Designing a minibinder for an Aquabacterium DUF4345 protein

The target is a DUF4345 domain-containing protein from an unclassified Aquabacterium.

Target sequence: MNGLKRILALGLAGNGLTMLLSPGYWYEHVPGVSLTGPLNTHFVRDIGCAYMAASAALAWGLLDARLARPMTALAALFLVLHAAVHLYELSMGICGWSSWLRAFPGVTLPALLTLMTIGVERTRRA

Starting binder sequence: DYEEMLEDLEPLEDTLDEVRDIVDAIFDDDDDDDSSEKFDELVDEFLDDIEEVIEDAMENGEDKFEVRMKIFKKVIQFQFKLMKFLKDKFEKN

Modelled complex:
């Protein structure tokens, strides 16, 4: 579990830092992003802050085992809500099927993996 | 419009291959061929489901909203199946 959480934390931080430091580069090179609309560097940086906060939560739970569940749940909250926004836009026809799938590895997959770390930990306690 | 949706399916294989590579890297799956086959089956089933929804819509002239909702249901099903697959891989480790 901790190995996966470290990978997730590093991935979220890498994405968040890219969004904060190079929003234009992020917009042009992250799959699916350019299909969501025109670049707004201010909003890209704001979202980058959310990725950094989610990464910090995972890292905090890795450093203090008493906080592992609540901090992982907090990171999962952001990731799941973000994935839910993508599903909503797909269901409403705001974005196309191709746009949703191109974003899947960067949006939905991290959400699923983070949820799974919580689910497996519950099973081991039971 | 439906023909355009079918053309969108072709780049999906590249994206799903990326997901497989990420999952394999995370779980270090070089030693578990059965797990890789299960992932491939899950992916193939999903793509076949989407193609069938679109082709049926083309044959029957179905409303775009109805087709969008059918695709959405298949997406939800895929996500639940993938979550179960990932959970099972973690419990083996």
């Amino acid at each position: 579990m901790n190995g996966l959480k470290r990978i997730l934390a590093l991935g979220l931080a890498g994405n968040g830092l890219t969004m904060l430091l190079s929003p234009g580069y992020w917009y042009e090179h992250v799959p699916g992003v350019s299909l969501t609309g025109p670049l707004n560097t201010h909003f890209v940086r704001d979202i980058g802050c959310a990725y950094m906060a989610a990464s910090a939560a995972l890292a905090w739970g890795l450093l203090d085992a008493r906080l592992a569940r609540p901090m992982t749940a907090l990171a999962a909250l952001f990731l799941v809500l973000h994935a839910a926004v993508h599903l909503y836009e797909l269901s409403m026809g705001i974005c196309g099927w191709s746009s949703w799938l191109r974003a899947f590895p960067g949006v939905t997959l991290p959400a699923l993996l983070t949820l799974m770390t919580i689910g497996v930990e519950r099973t081991r306690r039971a | 419009d439906y023909e355009e949706m079918l053309e969108d399916l072709e780049p999906l294989e590249d994206t799903l291959d990326e997901v497989r590579d990420i999952v394999d890297a995370i779980f270090d799956d070089d030693d578990d061929d059965d797990s890789s086959e299960k992932f491939d089956e899950l992916v193939d089933e999903f793509l076949d489901d989407i193609e069938e929804v679109i082709e049926d819509a083309m044959e029957n002239g179905e409303d775009k909203f109805e087709v969008r909702m059918k695709i959405f249901k298949k997406v939800i099903q895929f996500q639940f199946k993938l979550m179960k697959f990932l959970k099972d891989k973690f419990e083996k480790n």

Every structure here, and every gain, loss or tie in binding, is a computational estimate rather than a measurement.

The starting binder cannot be placed reliably on the target, so Pro11 in its first helix and Ile50 in its second have no known partners. True or false: Pro11Leu + Ile50Lys would boost predicted affinity? False; it goes down. The mutant also lacks a dependable pose, leaving no contacts to explain the drop, and the starting design remains the current lead.

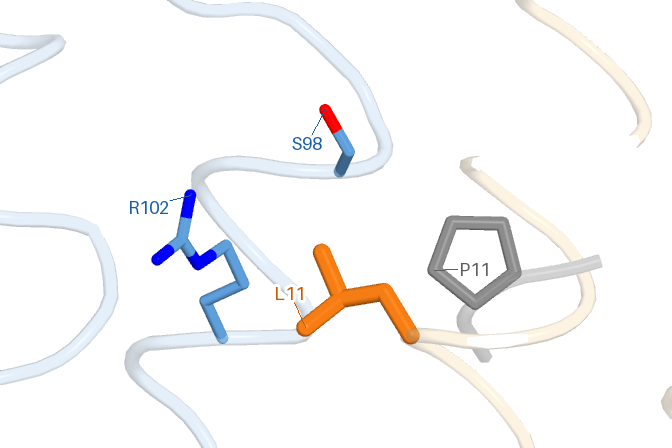
Pro11Leu near target Ser98 and Arg102, with the old side chain in gray, the new one in orange and target residues in blue. Dashes in these pictures mark polar contacts in a single prediction; a bond that most other predictions lack is treated as absent in the text.

Binder Asp8, in a loop before the first helix, likewise has no known partner. Is Asp8Pro predicted to bind worse than the current lead? No, it does better, and becomes the current lead. The binder now settles into a defined position, although Pro8 makes no lasting contact with the target. Proline restricts the backbone, so it may help by organizing the loop.

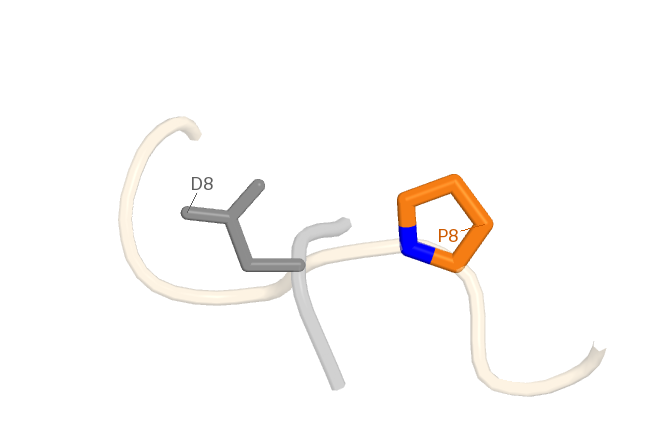
Asp8Pro, with the old binder laid onto the new pose and no target residue close enough to draw.

Leu12, in the binder's first helix, rests against target Trp97, Ser98 and Leu101, while Met83, in the third, meets target Leu112 and Met116. Does Leu12Phe + Met83Ser improve modelled binding? No, it's roughly neutral, and neither mutation is kept. Phe12 also reaches target Arg102, but little Ser83 only grazes methionine's partners. Binder Thr15 and Leu16 lose touch with target Arg102 and Leu101, respectively, so gains and losses may cancel.

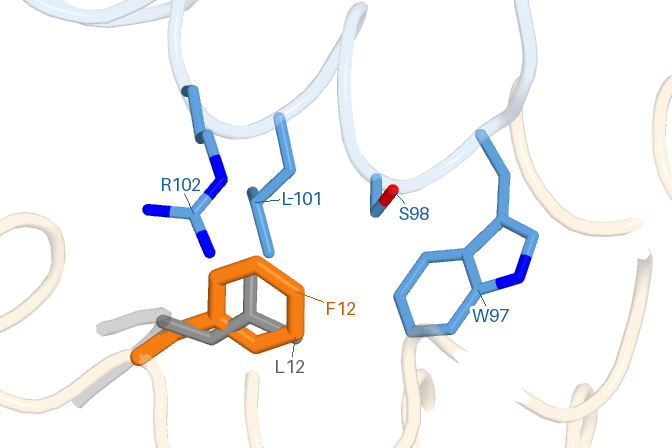
Leu12Phe beside target Trp97, Ser98, Leu101 and Arg102.

Glu18, in the first helix, leans on target Pro105, and Phe78, in the third, just brushes target Trp100. Is Glu18Ala + Phe78Met predicted to be a stronger binder than the current lead? No, weaker, and it is set aside. The mutant no longer docks convincingly. Shortening one side chain and removing the other's ring may both cost packing, but their effects cannot be separated.

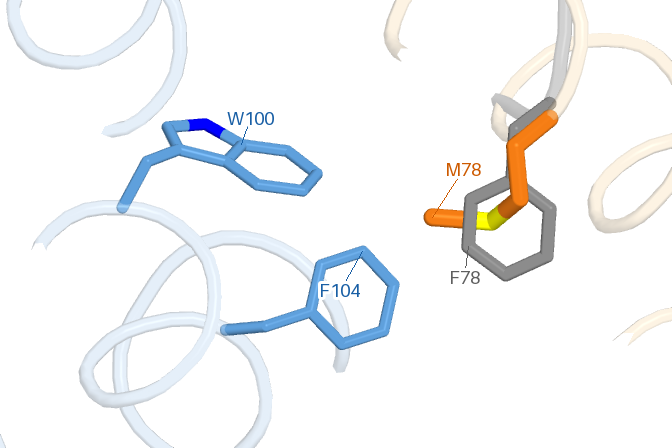
Phe78Met near target Trp100 and Phe104.

Binder Leu16 touches target Leu101 from the first helix, and Lys87 lies against target Met116 from the third. Does Leu16Met + Lys87Ile raise, lower or preserve predicted binding? It raises it, and both mutations enter the current lead. Met16 extends to target Phe104 as well as Leu101, while Ile87 only skims Met116. Binder Phe46 picks up target Leu101, though Glu18 and Ile22 let go of target Pro105 and Leu109. Methionine's longer reach could help, as could removing a charge beside a greasy surface.

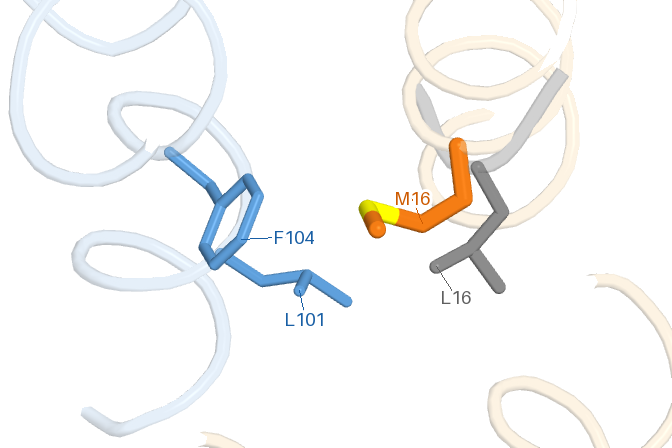
Leu16Met beside target Leu101 and Phe104.

Ile50, in the second helix, sits against target Trp97, and Val75, in the third, nestles by target Leu90 and Trp100. True or false: Ile50Leu + Val75Pro would increase computed affinity? False; it falls sharply, and the current lead stands. No reliable pose survives. Proline is the likelier cause, since it breaks a helix's backbone hydrogen bonding, but the subtler change at position 50 may contribute.

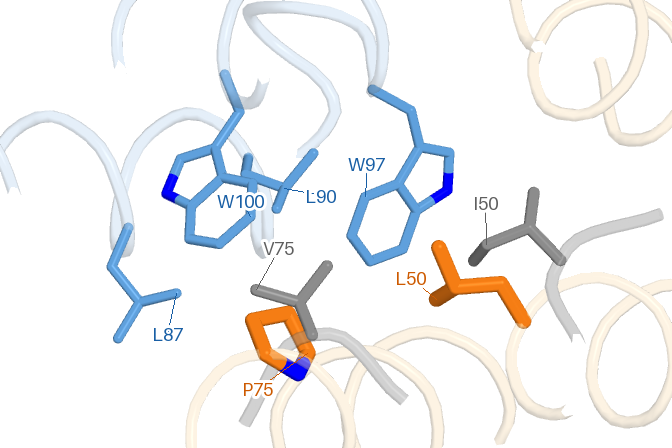
Val75Pro and Ile50Leu with target Leu87, Leu90, Trp97 and Trp100.

Arg68, in the binder's third helix, hydrogen-bonds to the backbone of target Ser91 and lies along Met92 and Gly93. Is Arg68Tyr expected to bind worse than the current lead? Yes, far worse, so arginine stays. The mutant's placement on the target becomes uncertain. A broad, rigid ring may be unable to fit against this helix end and offer its backbone the same hydrogen bond.

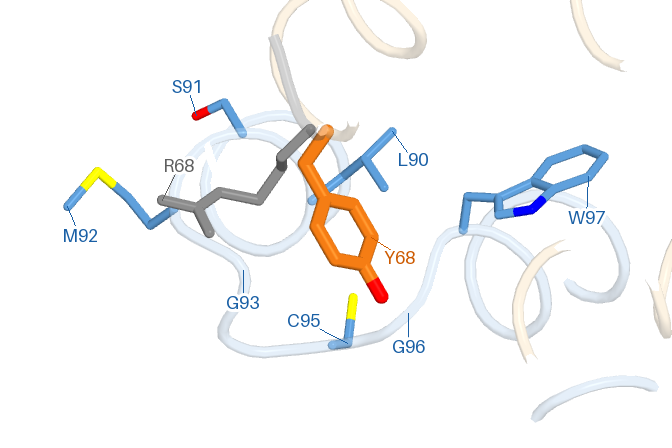
Arg68Tyr near target Leu90, Ser91, Met92 and Gly93.

Further along that helix, Gln79 contacts target Leu87, Trp100 and Thr108. Does Gln79Asp improve predicted binding? Yes, by a large margin, and it joins the current lead. Asp79 keeps only the contact with Trp100 and forms no salt bridge with the target, so the contacts do not explain the gain. The negative charge or the shorter side chain might suit this spot.

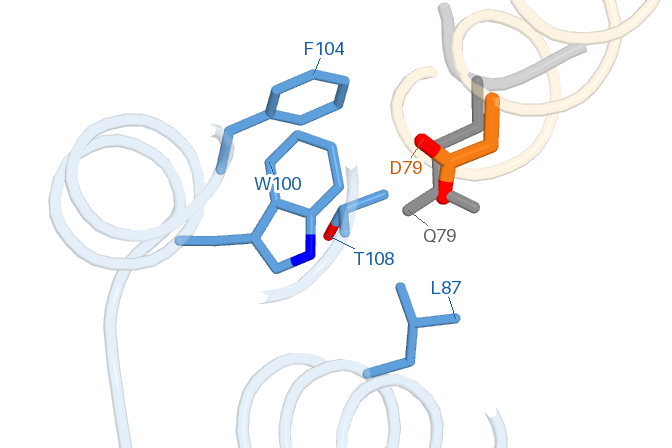
Gln79Asp among target Leu87, Trp100, Phe104 and Thr108.

Binder Glu18 now has no steady partner, while Phe90, late in the third helix, spreads across target Met1, Met116, Val120 and Arg124. Is Glu18Tyr + Phe90Ala a stronger binder in the predictions? Yes, stronger, and both mutations are carried forward. Tyr18 rests on target Pro105, and Ala90 retains only Met116. Binder Ile22 regains target Leu109, and Ile26 reaches target Leu113. Rings often stack well on proline, and trimming Phe90 may let the first helix settle closer, but neither mutation is tested alone.

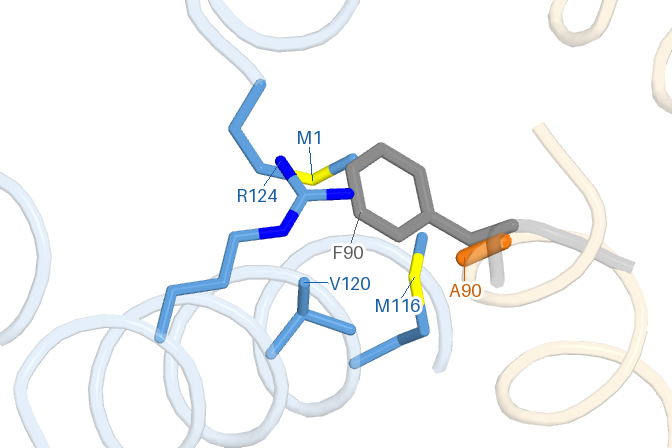
Phe90Ala with target Met1, Met116, Val120 and Arg124.

Binder Arg68 still bonds to the backbone of target Ser91 and touches Met92 and Gly93. Does Arg68Asn raise, lower or preserve modelled binding? It roughly preserves it, and the current lead keeps arginine. Asn68 gives up the packing but hydrogen-bonds to the backbones of target Leu90 and Ser91. Alongside the tyrosine result, this suggests that a slim or compact hydrogen-bond donor matters more here than positive charge.

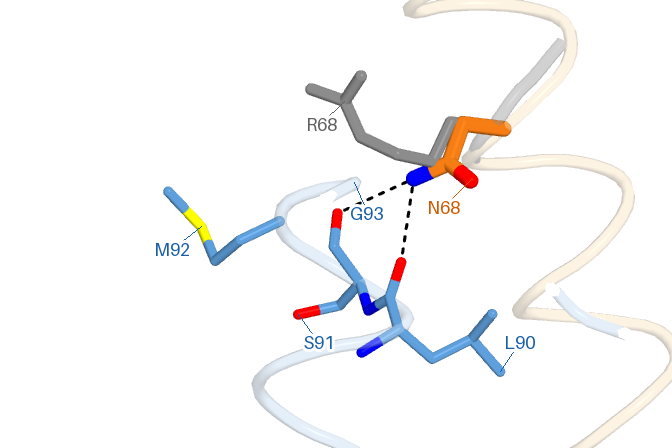
Arg68Asn beside target Leu90, Ser91, Met92 and Gly93.

Glu7, in the binder's opening loop, forms a hydrogen bond with target Ser98 and a salt bridge with Arg102. Leu86, in the third helix, touches target Leu112 and Leu113. True or false: Glu7Arg + Leu86Phe would lift predicted affinity? False; it drops steeply, and the pair is discarded. Arg7 holds on to nothing, although Phe86 adds target Leu109 and Met116, and binder Leu9 meets target Trp97. Putting a positive charge near Arg102 probably hurts, and the larger ring could also crowd the interface.

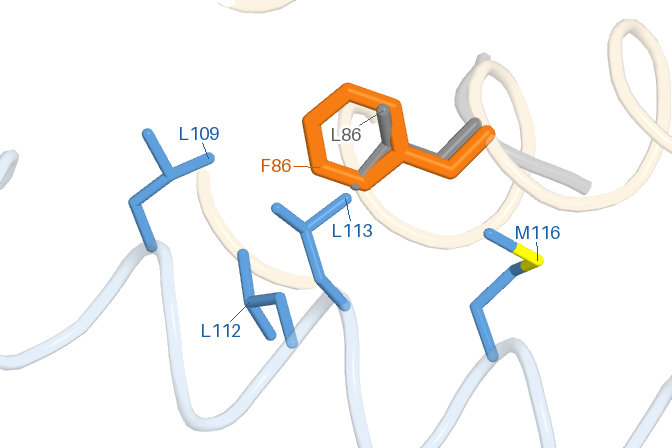
Leu86Phe among target Leu109, Leu112, Leu113 and Met116.

With binder Glu7 still tied to target Ser98 and Arg102, is Glu7His alone predicted to bind worse than the current lead? Yes, it is worse, and glutamate stays. His7 maintains neither interaction. Histidine and arginine both lack the negative charge that complements Arg102, and this single mutation suggests that glutamate's polar links are valuable in their own right.

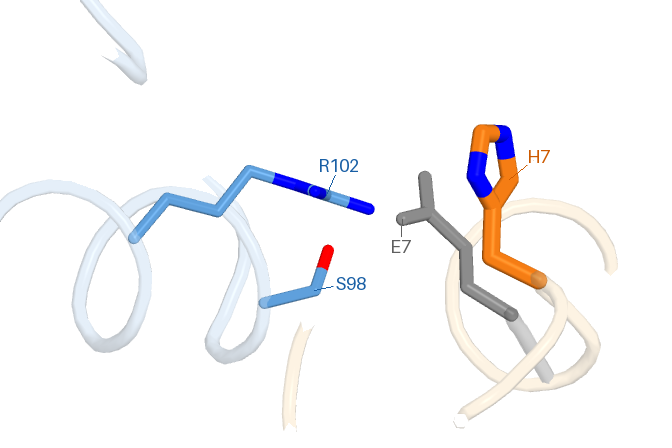
Glu7His near target Ser98 and Arg102.

Phe72, in the third helix, covers target Leu87, Leu90 and Ser91. Does Phe72Met improve computed binding? No, it makes it much worse and is not adopted. Met72 touches the same residues, but binder Ile76 loses target Leu87. That seems a small change for so large a drop. The flat, rigid ring may fill this patch more snugly than a flexible chain can.

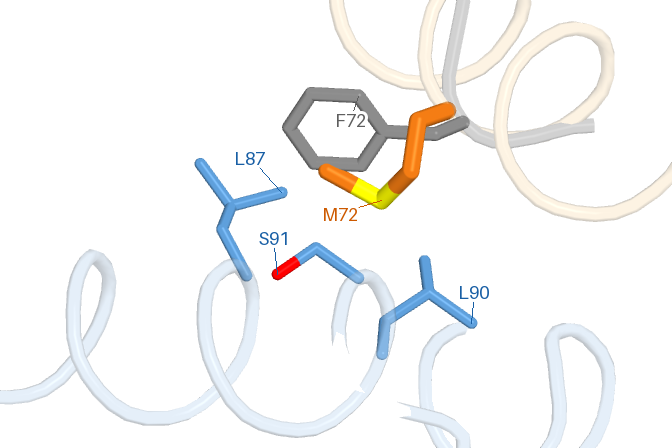
Phe72Met against target Leu87, Leu90 and Ser91.

On the same helix, Ile71 contacts target Trp97 and Asp79 contacts target Trp100. Is Ile71Arg + Asp79Ser expected to be a stronger binder than the current lead? No, far weaker, so both residues stay as they are. The mutant has no trustworthy binding position. Arginine brings charge into a hydrophobic cluster while serine removes the acid at position 79, and either could be responsible.

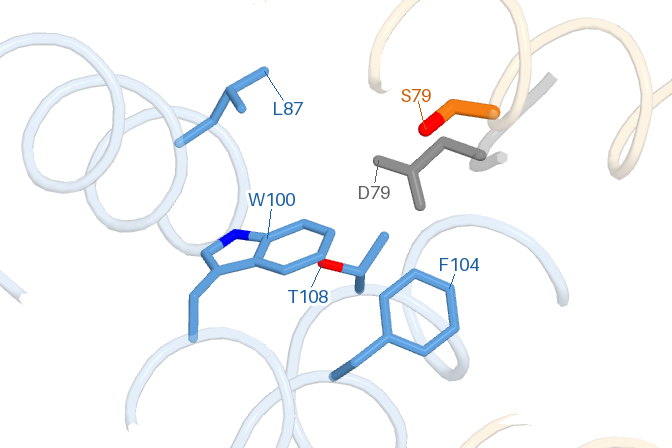
Asp79Ser with target Leu87, Trp100, Phe104 and Thr108.

Binder Asp79 still has target Trp100 as its partner. Does Asp79Glu raise, lower or preserve predicted binding? It preserves it, more or less, and aspartate is retained. Glu79 reaches target Leu87 as well as Trp100, and binder Ile26 gains target Ile7, with no clear benefit. Since glutamate is about as long as glutamine yet performs like aspartate, charge looks more important here than length.

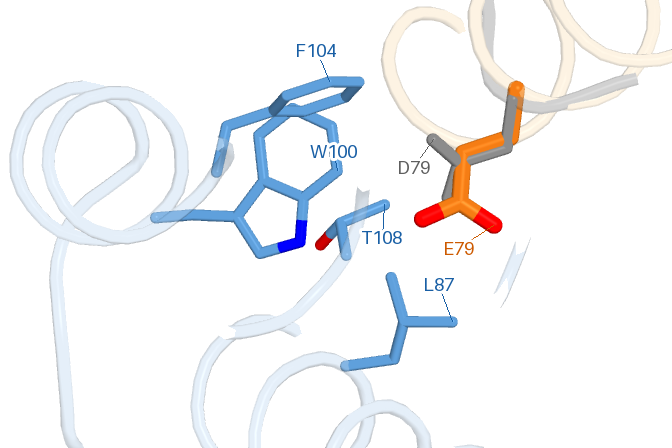
Asp79Glu with target Leu87, Trp100, Phe104 and Thr108.

Ile54, in the second helix, lightly touches target Trp97, and binder Leu86 sits against target Leu112 and Leu113. True or false: Ile54Val + Leu86Met would boost modelled affinity? False; it goes down, and the current lead is unchanged. The shorter Val54 slips away from Trp97, while Met86 keeps leucine's partners. Thinner cover for the tryptophan or a looser fit at position 86 could account for the loss.

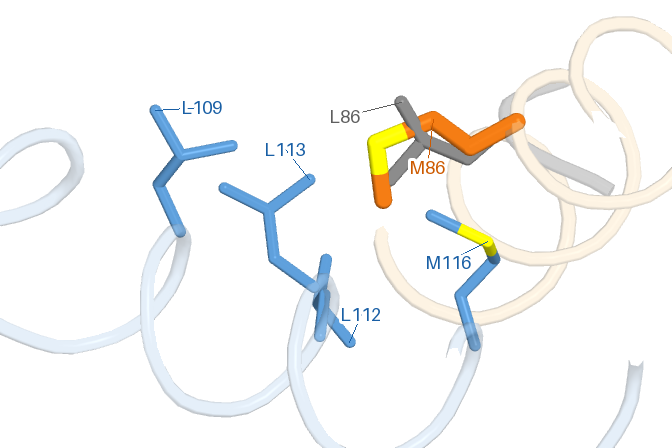
Leu86Met among target Leu109, Leu112, Leu113 and Met116.

The best design overall carries Asp8Pro + Leu16Met + Glu18Tyr + Gln79Asp + Lys87Ile + Phe90Ala. It is predicted to bind far better than the starting design, with a confidently modelled interface.

Final binder sequence: DYEEMLEPLEPLEDTMDYVRDIVDAIFDDDDDDDSSEKFDELVDEFLDDIEEVIEDAMENGEDKFEVRMKIFKKVIQFDFKLMKFLIDKAEKN

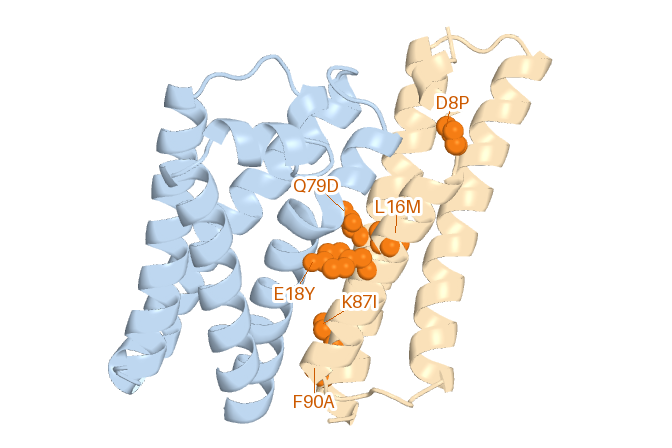
The final complex, with the target in pale blue, the binder in pale orange and side chains that differ from the start as orange spheres.

The predictions favor a broad hydrophobic face for this target. Binder Leu12, Leu47, Ile50 and Ile71 gather around target Trp97, while Val75 and Phe78 meet target Trp100. Binder Met16, Tyr18 and Val19 cover the patch formed by target Leu101, Phe104 and Pro105. Further along, binder Ile22, Ile26, Leu82, Met83 and Leu86 engage target Leu109, Leu112, Leu113 and Met116, where a small alanine at binder position 90 is enough. Among the nonpolar contacts, the clearest preference is for phenylalanine over methionine at position 72, facing target Leu87, Leu90 and Ser91.

The models also favor a few polar side chains on the binder: glutamate at position 7 for target Ser98 and Arg102, arginine or asparagine at 68 for the backbone around target Ser91, and either acid at 79 beside target Trp100. Proline is favored at loop position 8, apparently for the binder's own shape.

They argue against removing the acid at 7, putting tyrosine at 68 or giving up the ring at 72. Proline within the third helix and positive charges in the cluster around target Trp97 also look risky, though that evidence comes only from paired mutations. Extra contacts alone are a poor guide, since a mutant can touch more of this target without any gain in predicted binding.